The binder covers a mostly helical face of the damage-inducible protein DinB from Bacillaceae, along with the loops and short strands around it. This surface mixes charged side chains and histidines with a few hydrophobic ones. All structures and outcomes here come from model predictions, and none has been measured.

Target sequence: MNLEKTIQHLFAYHVWGTEKMLRHLEDKAEGFYNLEITSVFPSIKAVVDHVLEVDDLWFSRMIGRTAGVILTESPKEAREKFSVLHEEITAYLNSVDPLENITYKTSQGETFQNSVEELITHLVNHGTYHRGNLSAMLRQQGIPGGSTDYIYFLRENSLKSKQ

Starting minibinder, 93 residues: VKEELEEIFSRLSRSEAESLLRAVYLDAGEPPPGNLSELSNEELVEKLAERVIKNTGASPEEIRRVMARYEDPEEKYMALRRYLREAIQRRRQ

Folding the sequences together gives this model.
């Protein structure tokens, strides 16, 4: 599998996992979205807003735009915002060399350089990390954690390709 | 309260403090001062503390809790900026 197909595939997992988790929150946890809970992360909303803002930050760095603060008030609003952003990123990945270097400046003012494939891999890893946190937070509240493991993505794709 | 906020904000990089002060002015509906790049680091942090108190009423304890949620300095900055935006919006209602 070439690098372009690999990165597109990994990002597709990130899109699927994000969408699946947010639909799960909408279905099973909407009343908990804004609720302050006793954990390292103060609420479901706080983790979701963070992941959305980080996805937006890195895409903005890749295309040379300014990233902003993003706040959401419900899983549905978050899902809609992620969907728009992820469609844009997907289209970008279809048209870019994954080895293209992106030069960016951190909030601390330091300059770094990374390839598109490295940054997308970061986004996928970052999203997976925080879906683990969300799952744990939900389980602590007696709610099912959601089913977004990579193997489920692969199984759903196998069923779709047979259709 | 002001001195505690200054202590917290002194740990931000110059770039972070300047960007945050600009964001606080803009979120409050005011243009940022044109001379921010000319301020000393101490003056910048003092002005940031003053504006945060004025526009949000946030306590040092609240700010510390927000930043403690993340380990990475850039993520601490992002969390702080998001919190301040939200606090300013609540006050302007």
């Amino acid at each position: 599998m070439n690098l372009e197909k690999t990165i597109q595939h990994l990002f597709a997992y990130h899109v699927w996992g994000t969408e699946k988790m947010l639909r799960h929150l909408e279905d099973k946890a909407e009343g908990f979205y804004n609720l302050e809970i006793t954990s390292v992360f103060p609420s479901i909303k706080a983790v979701v807003d963070h992941v959305l803002e980080v996805d937006d930050l890195w895409f903005s760095r890749m295309i040379g735009r300014t990233a902003g603060v993003i706040l959401t008030e419900s899983p549905k609003e978050a899902r809609e915002k992620f969907s728009v952003l992820h469609e844009e990123i997907t289209a970008y990945l279809n048209s870019v060399d994954p080895l293209e270097n992106i030069t960016y400046k951190t909030s601390q003012g330091e300059t770094f350089q990374n390839s598109v494939e490295e940054l997308i891999t970061h986004l996928v890893n970052h999203g997976t990390y925080h879906r683990g946190n969300l799952s744990a937070m939900l389980r602590q509240q007696g709610i099912p954690g959601g089913s977004t493991d990579y193997i489920y993505f692969l199984r759903e794709n196998s069923l779709k390709s047979k259709q | 309260v002001k001195e505690e906020l200054e202590e917290i904000f002194s740990r931000l990089s110059r770039s972070e403090a300047e960007s945050l002060l600009r964001a606080v002015y803009l979120d409050a509906g005011e243009p940022p001062p044109g001379n921010l790049s000319e301020l000393s680091n101490e003056e910048l942090v003092e002005k940031l503390a003053e504006r945060v108190i004025k526009n949000t009423g946030a306590s040092p304890e609240e700010i510390r809790r927000v930043m403690a949620r993340y380990e990475d300095p850039e993520e601490k900055y992002m969390a702080l900026r998001r919190y301040l935006r939200e606090a300013i919006q609540r006050r302007r209602q």

The binder's fifth helix lies across target His50, Glu53, Val54 and Leu57, while its second helix meets the loop carrying target Ser107 and Gln108. Each mutant is built on and compared with the reference, meaning the best design so far. Mutations always refer to the binder.

Arg69Lys/Glu75Leu scores far below the reference. In the starting design, Arg69 rests on target Pro42, while Glu75 touches target His50 and hydrogen-bonds to His126. Leucine cannot make that bond, but the mutant has no reliable placement, so neither change can be singled out.

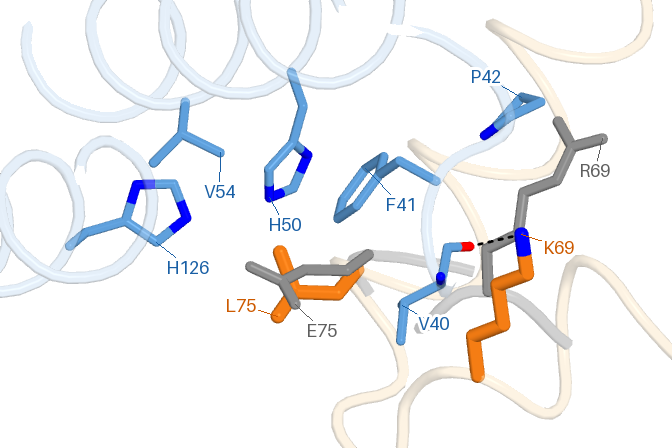
Arg69Lys/Glu75Leu near target Pro42, His50 and His126, with old side chains gray, new ones orange and target residues blue. The close-ups each come from a single predicted structure, whose polar contacts are dashed; the discussion ignores those that don't recur across predictions.

Arg69Trp/Arg82Tyr underperforms badly in silico. Trp69 lies against target Ser39 and Val40 instead of Pro42. Tyr82 hydrogen-bonds to target Asp49 but gives up arginine's salt bridge with Glu53, which binder Arg81 picks up. Binder Tyr70 and Glu75 also lose touch with target His50, suggesting that the bulky rings disturb the surrounding fit.

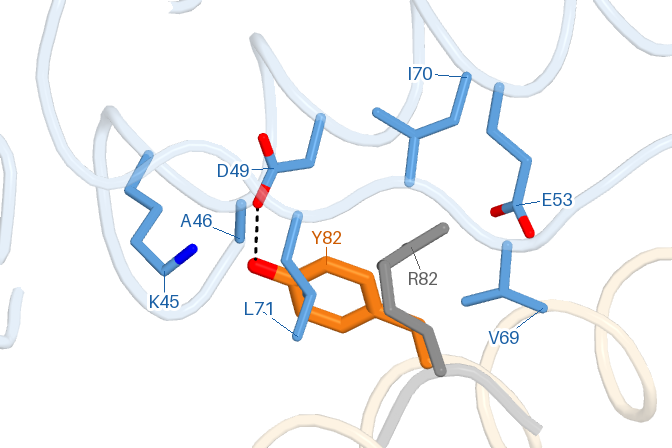
Arg82Tyr with target Ala46, Asp49, Glu53 and Leu71.

With Glu74Arg/Arg81Tyr, computed binding falls steeply. Glu74 normally forms a salt bridge with target Arg61 and a hydrogen bond to the Ser107 backbone, and Arg81 leans on target Val69. No convincing complex emerges, plausibly because Arg74 would face another positive charge.

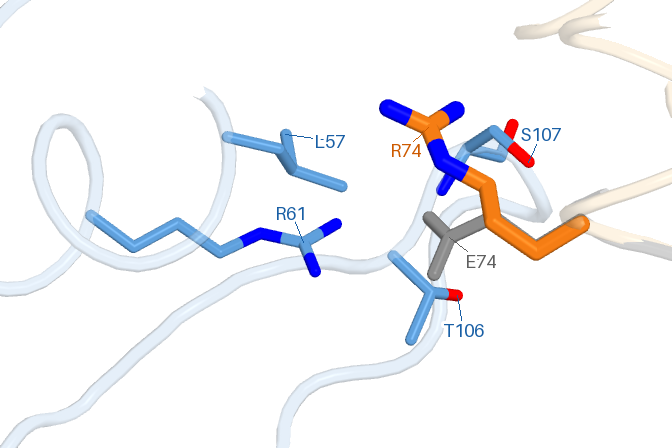
Glu74Arg overlaid on the reference pose, near target Arg61 and Ser107.

Glu16Gln/Arg69Gly outperforms the reference in silico. Gln16 keeps glutamate's hydrogen bond to target Ser107 and its contact with Gln108. Gly69 trades the Pro42 contact for a backbone-to-backbone hydrogen bond with target Val40, perhaps because glycine lets the loop approach closely. Binder Arg65 now reaches target Glu36, Ile37 and Pro42, while binder Pro73 leaves Gln108. The credit cannot be divided, and both mutations carry forward into the new reference.

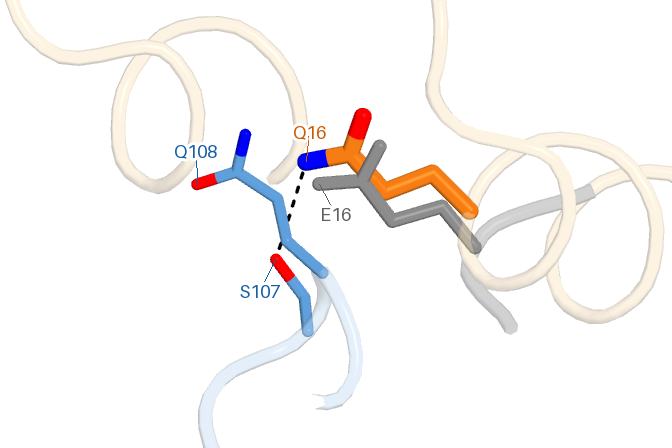
Glu16Gln beside target Ser107 and Gln108.

Gln16Met/Arg65Glu is predicted to weaken binding greatly, and its position on the target becomes uncertain. Methionine lacks the amide that bonds to target Ser107. Glu65 would turn a salt bridge with target Glu36 into repulsion, and cannot donate arginine's hydrogen bonds to the backbone of target Ile37 and Ser39.

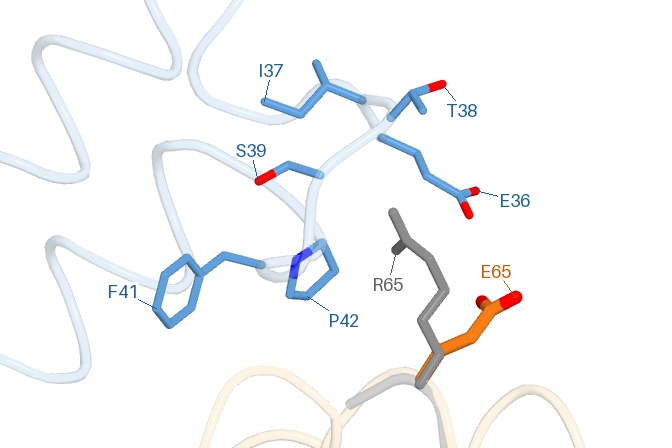
Arg65Glu overlaid on the reference pose, near target Glu36, Ile37 and Ser39.

Ser15His/Arg81Leu scores far lower than the reference. His15 touches target Ser107, Gln108 and Gly109 but loses serine's hydrogen bond to the Ser107 backbone. The shorter Leu81 makes no lasting contact, and binder Arg82 also slips off target Val69. The histidine's broader contact apparently does not offset these losses.

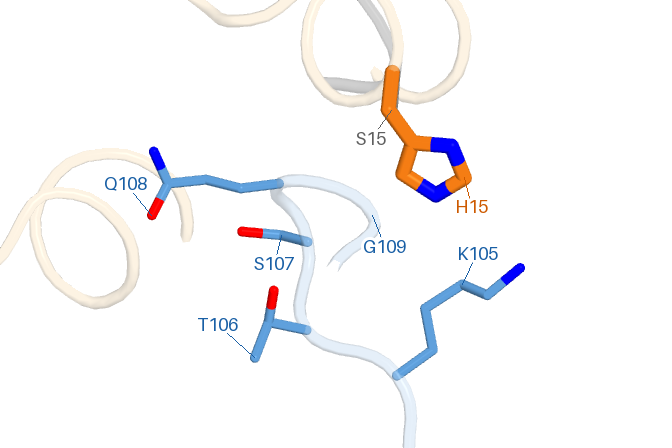
Ser15His against target Ser107, Gln108 and Gly109.

Computed binding drops sharply for Gly69Glu/Arg82Glu, which finds no dependable docking position. In the reference, Arg82 pairs with target Glu53, bonds to the Ala46 backbone and lies beside Asp49, so a glutamate there would sit among acids. A side chain at binder position 69 may also hinder the approach to target Val40.

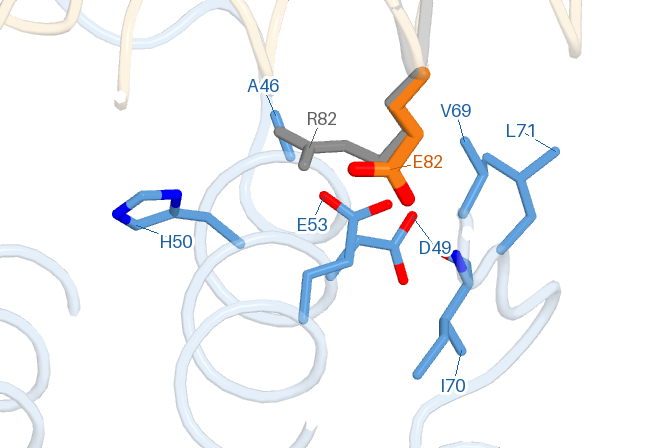
Arg82Glu overlaid on the reference pose, near target Ala46, Asp49 and Glu53.

Gln16Asn/Arg82Gln falls far below the reference in silico, without a trustworthy pose. Asparagine keeps the amide but may be too short to reach target Ser107. Gln82 remains polar but has no charge to pair with target Glu53.

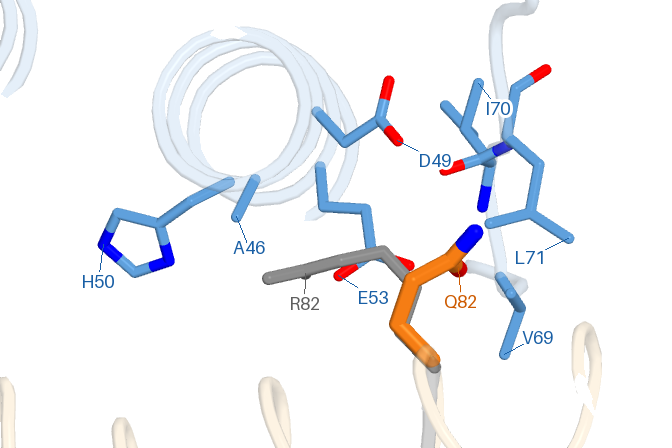
Arg82Gln overlaid on the reference pose, near target Asp49, His50 and Glu53.

For Gln16Leu/Glu75Thr, predicted binding is much weaker. Leucine cannot hydrogen-bond to target Ser107, and the short, branched threonine may not reach target His50. These are chemical inferences, since the model cannot place this mutant with confidence.

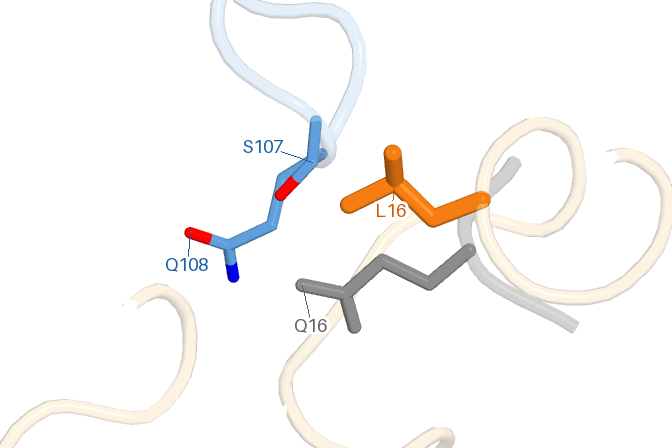
Gln16Leu overlaid on the reference pose, beside target Ser107 and Gln108.

Tyr70Lys/Glu74Ser underperforms by a wide margin in silico. The binder loses the ring that sits on target Phe41 and His50, along with the acid that holds Arg61 and Ser107. It docks differently, with Lys70 making no steady contact and Ser74 meeting target Ala91 and Asn94. One or both original residues probably fix its orientation.

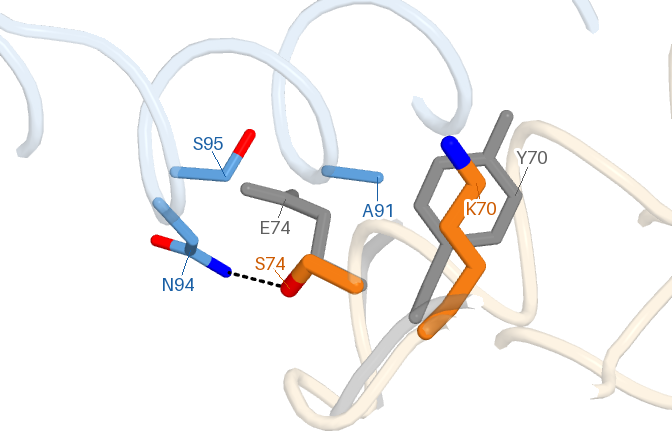
Tyr70Lys/Glu74Ser with the old binder overlaid on the new pose, near target Ala91, Asn94 and Ser95.

Met78His/Glu86Ile sends computed binding far down and leaves the pose unresolved. Met78 covers target Val54 and Leu57 beside Glu53, a largely greasy patch that a rigid, polar histidine may fit poorly. Ile86 would escape the like charge of target Glu73 but forfeit glutamate's salt bridge with Lys45.

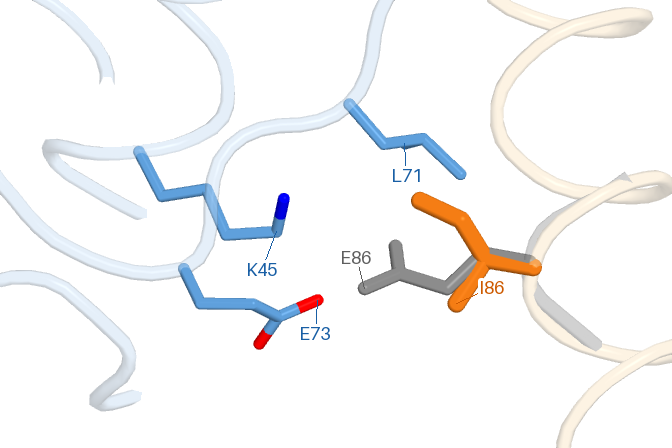
Glu86Ile overlaid on the reference pose, near target Lys45, Leu71 and Glu73.

Gln16Ser/Glu86Asp scores far below the reference, with no credible binding geometry. Both side chains stay polar but get shorter, which could put target Ser107 beyond the reach of Ser16 and target Lys45 beyond that of Asp86.

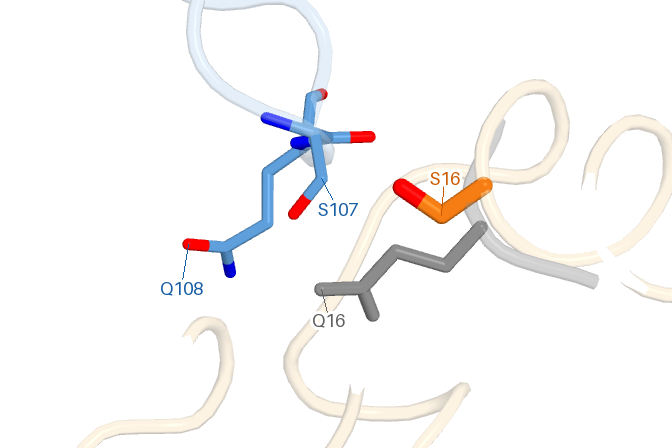
Gln16Ser overlaid on the reference pose, beside target Ser107 and Gln108.

Arg65Ile/Arg82Lys is predicted to bind much more weakly, and no well-defined complex results. Isoleucine cannot make polar contacts with the target's Glu36 loop. Lys82 keeps the charge but lacks the broad guanidinium group that lets arginine engage both target Glu53 and the Ala46 backbone. Either could be responsible.

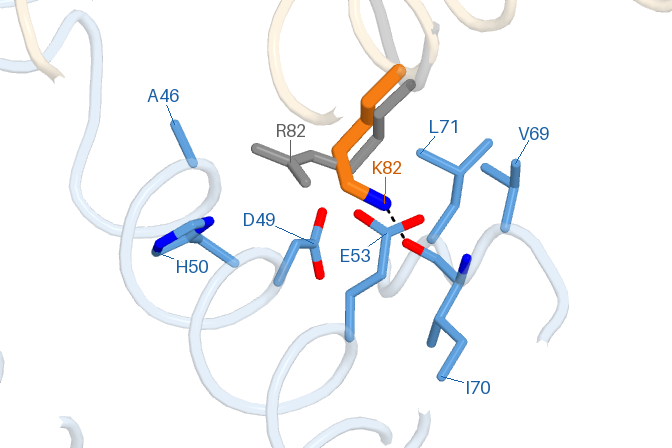
Arg82Lys with target Ala46, Asp49 and Glu53.

Arg65Tyr/Tyr77Arg underperforms heavily in silico and cannot be placed reliably. Tyr65 would offer target Glu36 no charge and the neighboring backbone fewer hydrogen-bond donors. Arg77 replaces a ring resting on target Ser107 with a flexible cation.

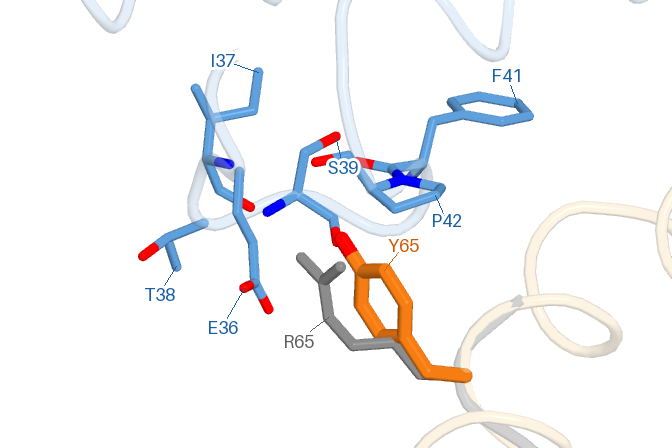
Arg65Tyr overlaid on the reference pose, near target Glu36, Ile37 and Pro42.

Computed binding goes down with Glu75Gln/Glu86Asp. Gln75 still touches target His50 but no longer bonds to His126. Asp86 stays on target Leu71 and close to Glu73, yet loses the salt bridge with Lys45, so it seems to keep the repulsion without the attraction. Because Asp86 permits a pose here, Ser16 is the likelier cause of the earlier loss of placement.

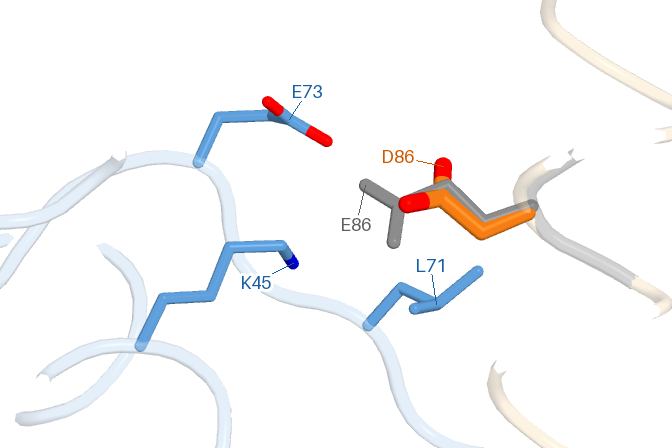
Glu86Asp with target Lys45, Leu71 and Glu73.

Glu75His/Arg85His scores above the reference. His75 lies against target His50 without the bond to His126, so that bond is evidently dispensable in this combination. His85 touches target Val69, as arginine did. Ring-to-ring contact with His50 might help, but the contacts do not explain the gain. Both histidines are kept in the new reference.

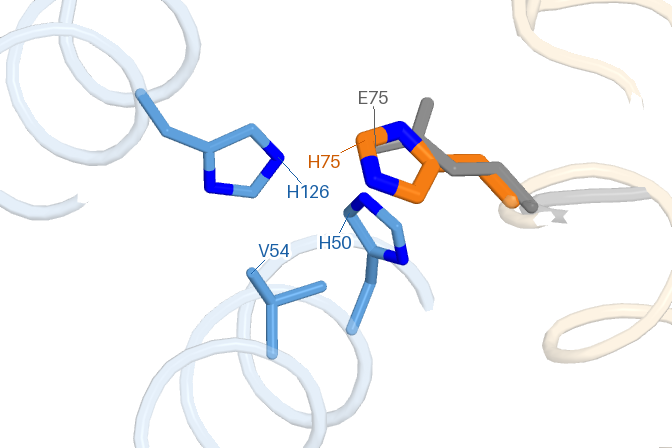
Glu75His with target His50, Val54 and His126.

Gln16Arg/Glu62Val is predicted to weaken binding severely, leaving no clear pose. Glu62 has no steady contact with the target, so suspicion falls on the longer, charged Arg16 beside target Ser107 and Gln108. Valine could also destabilize the binder's fourth helix.

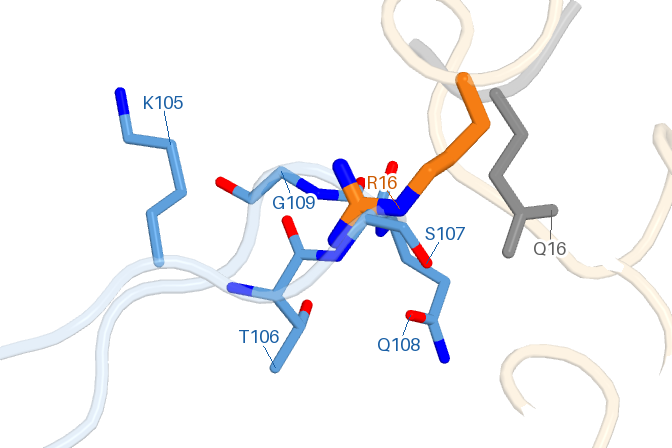
Gln16Arg overlaid on the reference pose, near target Thr106, Ser107 and Gln108.

The best design overall carries Glu16Gln/Arg69Gly/Glu75His/Arg85His. It scores far above the starting design and has a confidently predicted interface.

Final sequence: VKEELEEIFSRLSRSQAESLLRAVYLDAGEPPPGNLSELSNEELVEKLAERVIKNTGASPEEIRRVMAGYEDPEHKYMALRRYLHEAIQRRRQ

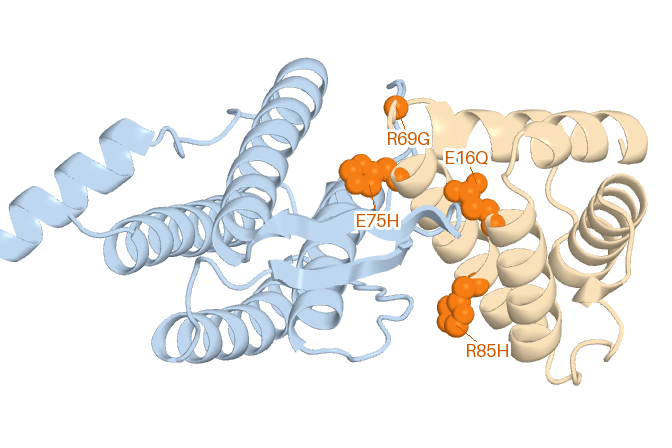
The final complex, with the target pale blue, the binder pale orange and the side chains that differ from the start as orange spheres.

Because every mutation came in a pair, the preferences at single positions remain inferences. The predictions favor a fifth helix with complementary charges: binder Glu74 toward target Arg61, Arg82 toward target Glu53, and Glu86 long enough to reach target Lys45. Between them, they favor flexible, hydrophobic Met78 over target Val54 and Leu57, binder Tyr70 and His75 against target His50, and binder Arg81 and His85 on target Val69.

At the edges, the predictions favor hydrogen bonds to the target's loops. Small binder Ser15 and mid-length, polar Gln16 hold target Ser107, with binder Tyr77 alongside. Binder Arg65 bonds to the backbone of target Ile37, and Gly69 to that of target Val40. The changes to avoid, on this computed evidence, are reversing the paired charges, shortening side chains that reach polar partners, replacing Arg65 or Arg82, and putting a hydrophobic or much longer residue at binder position 16.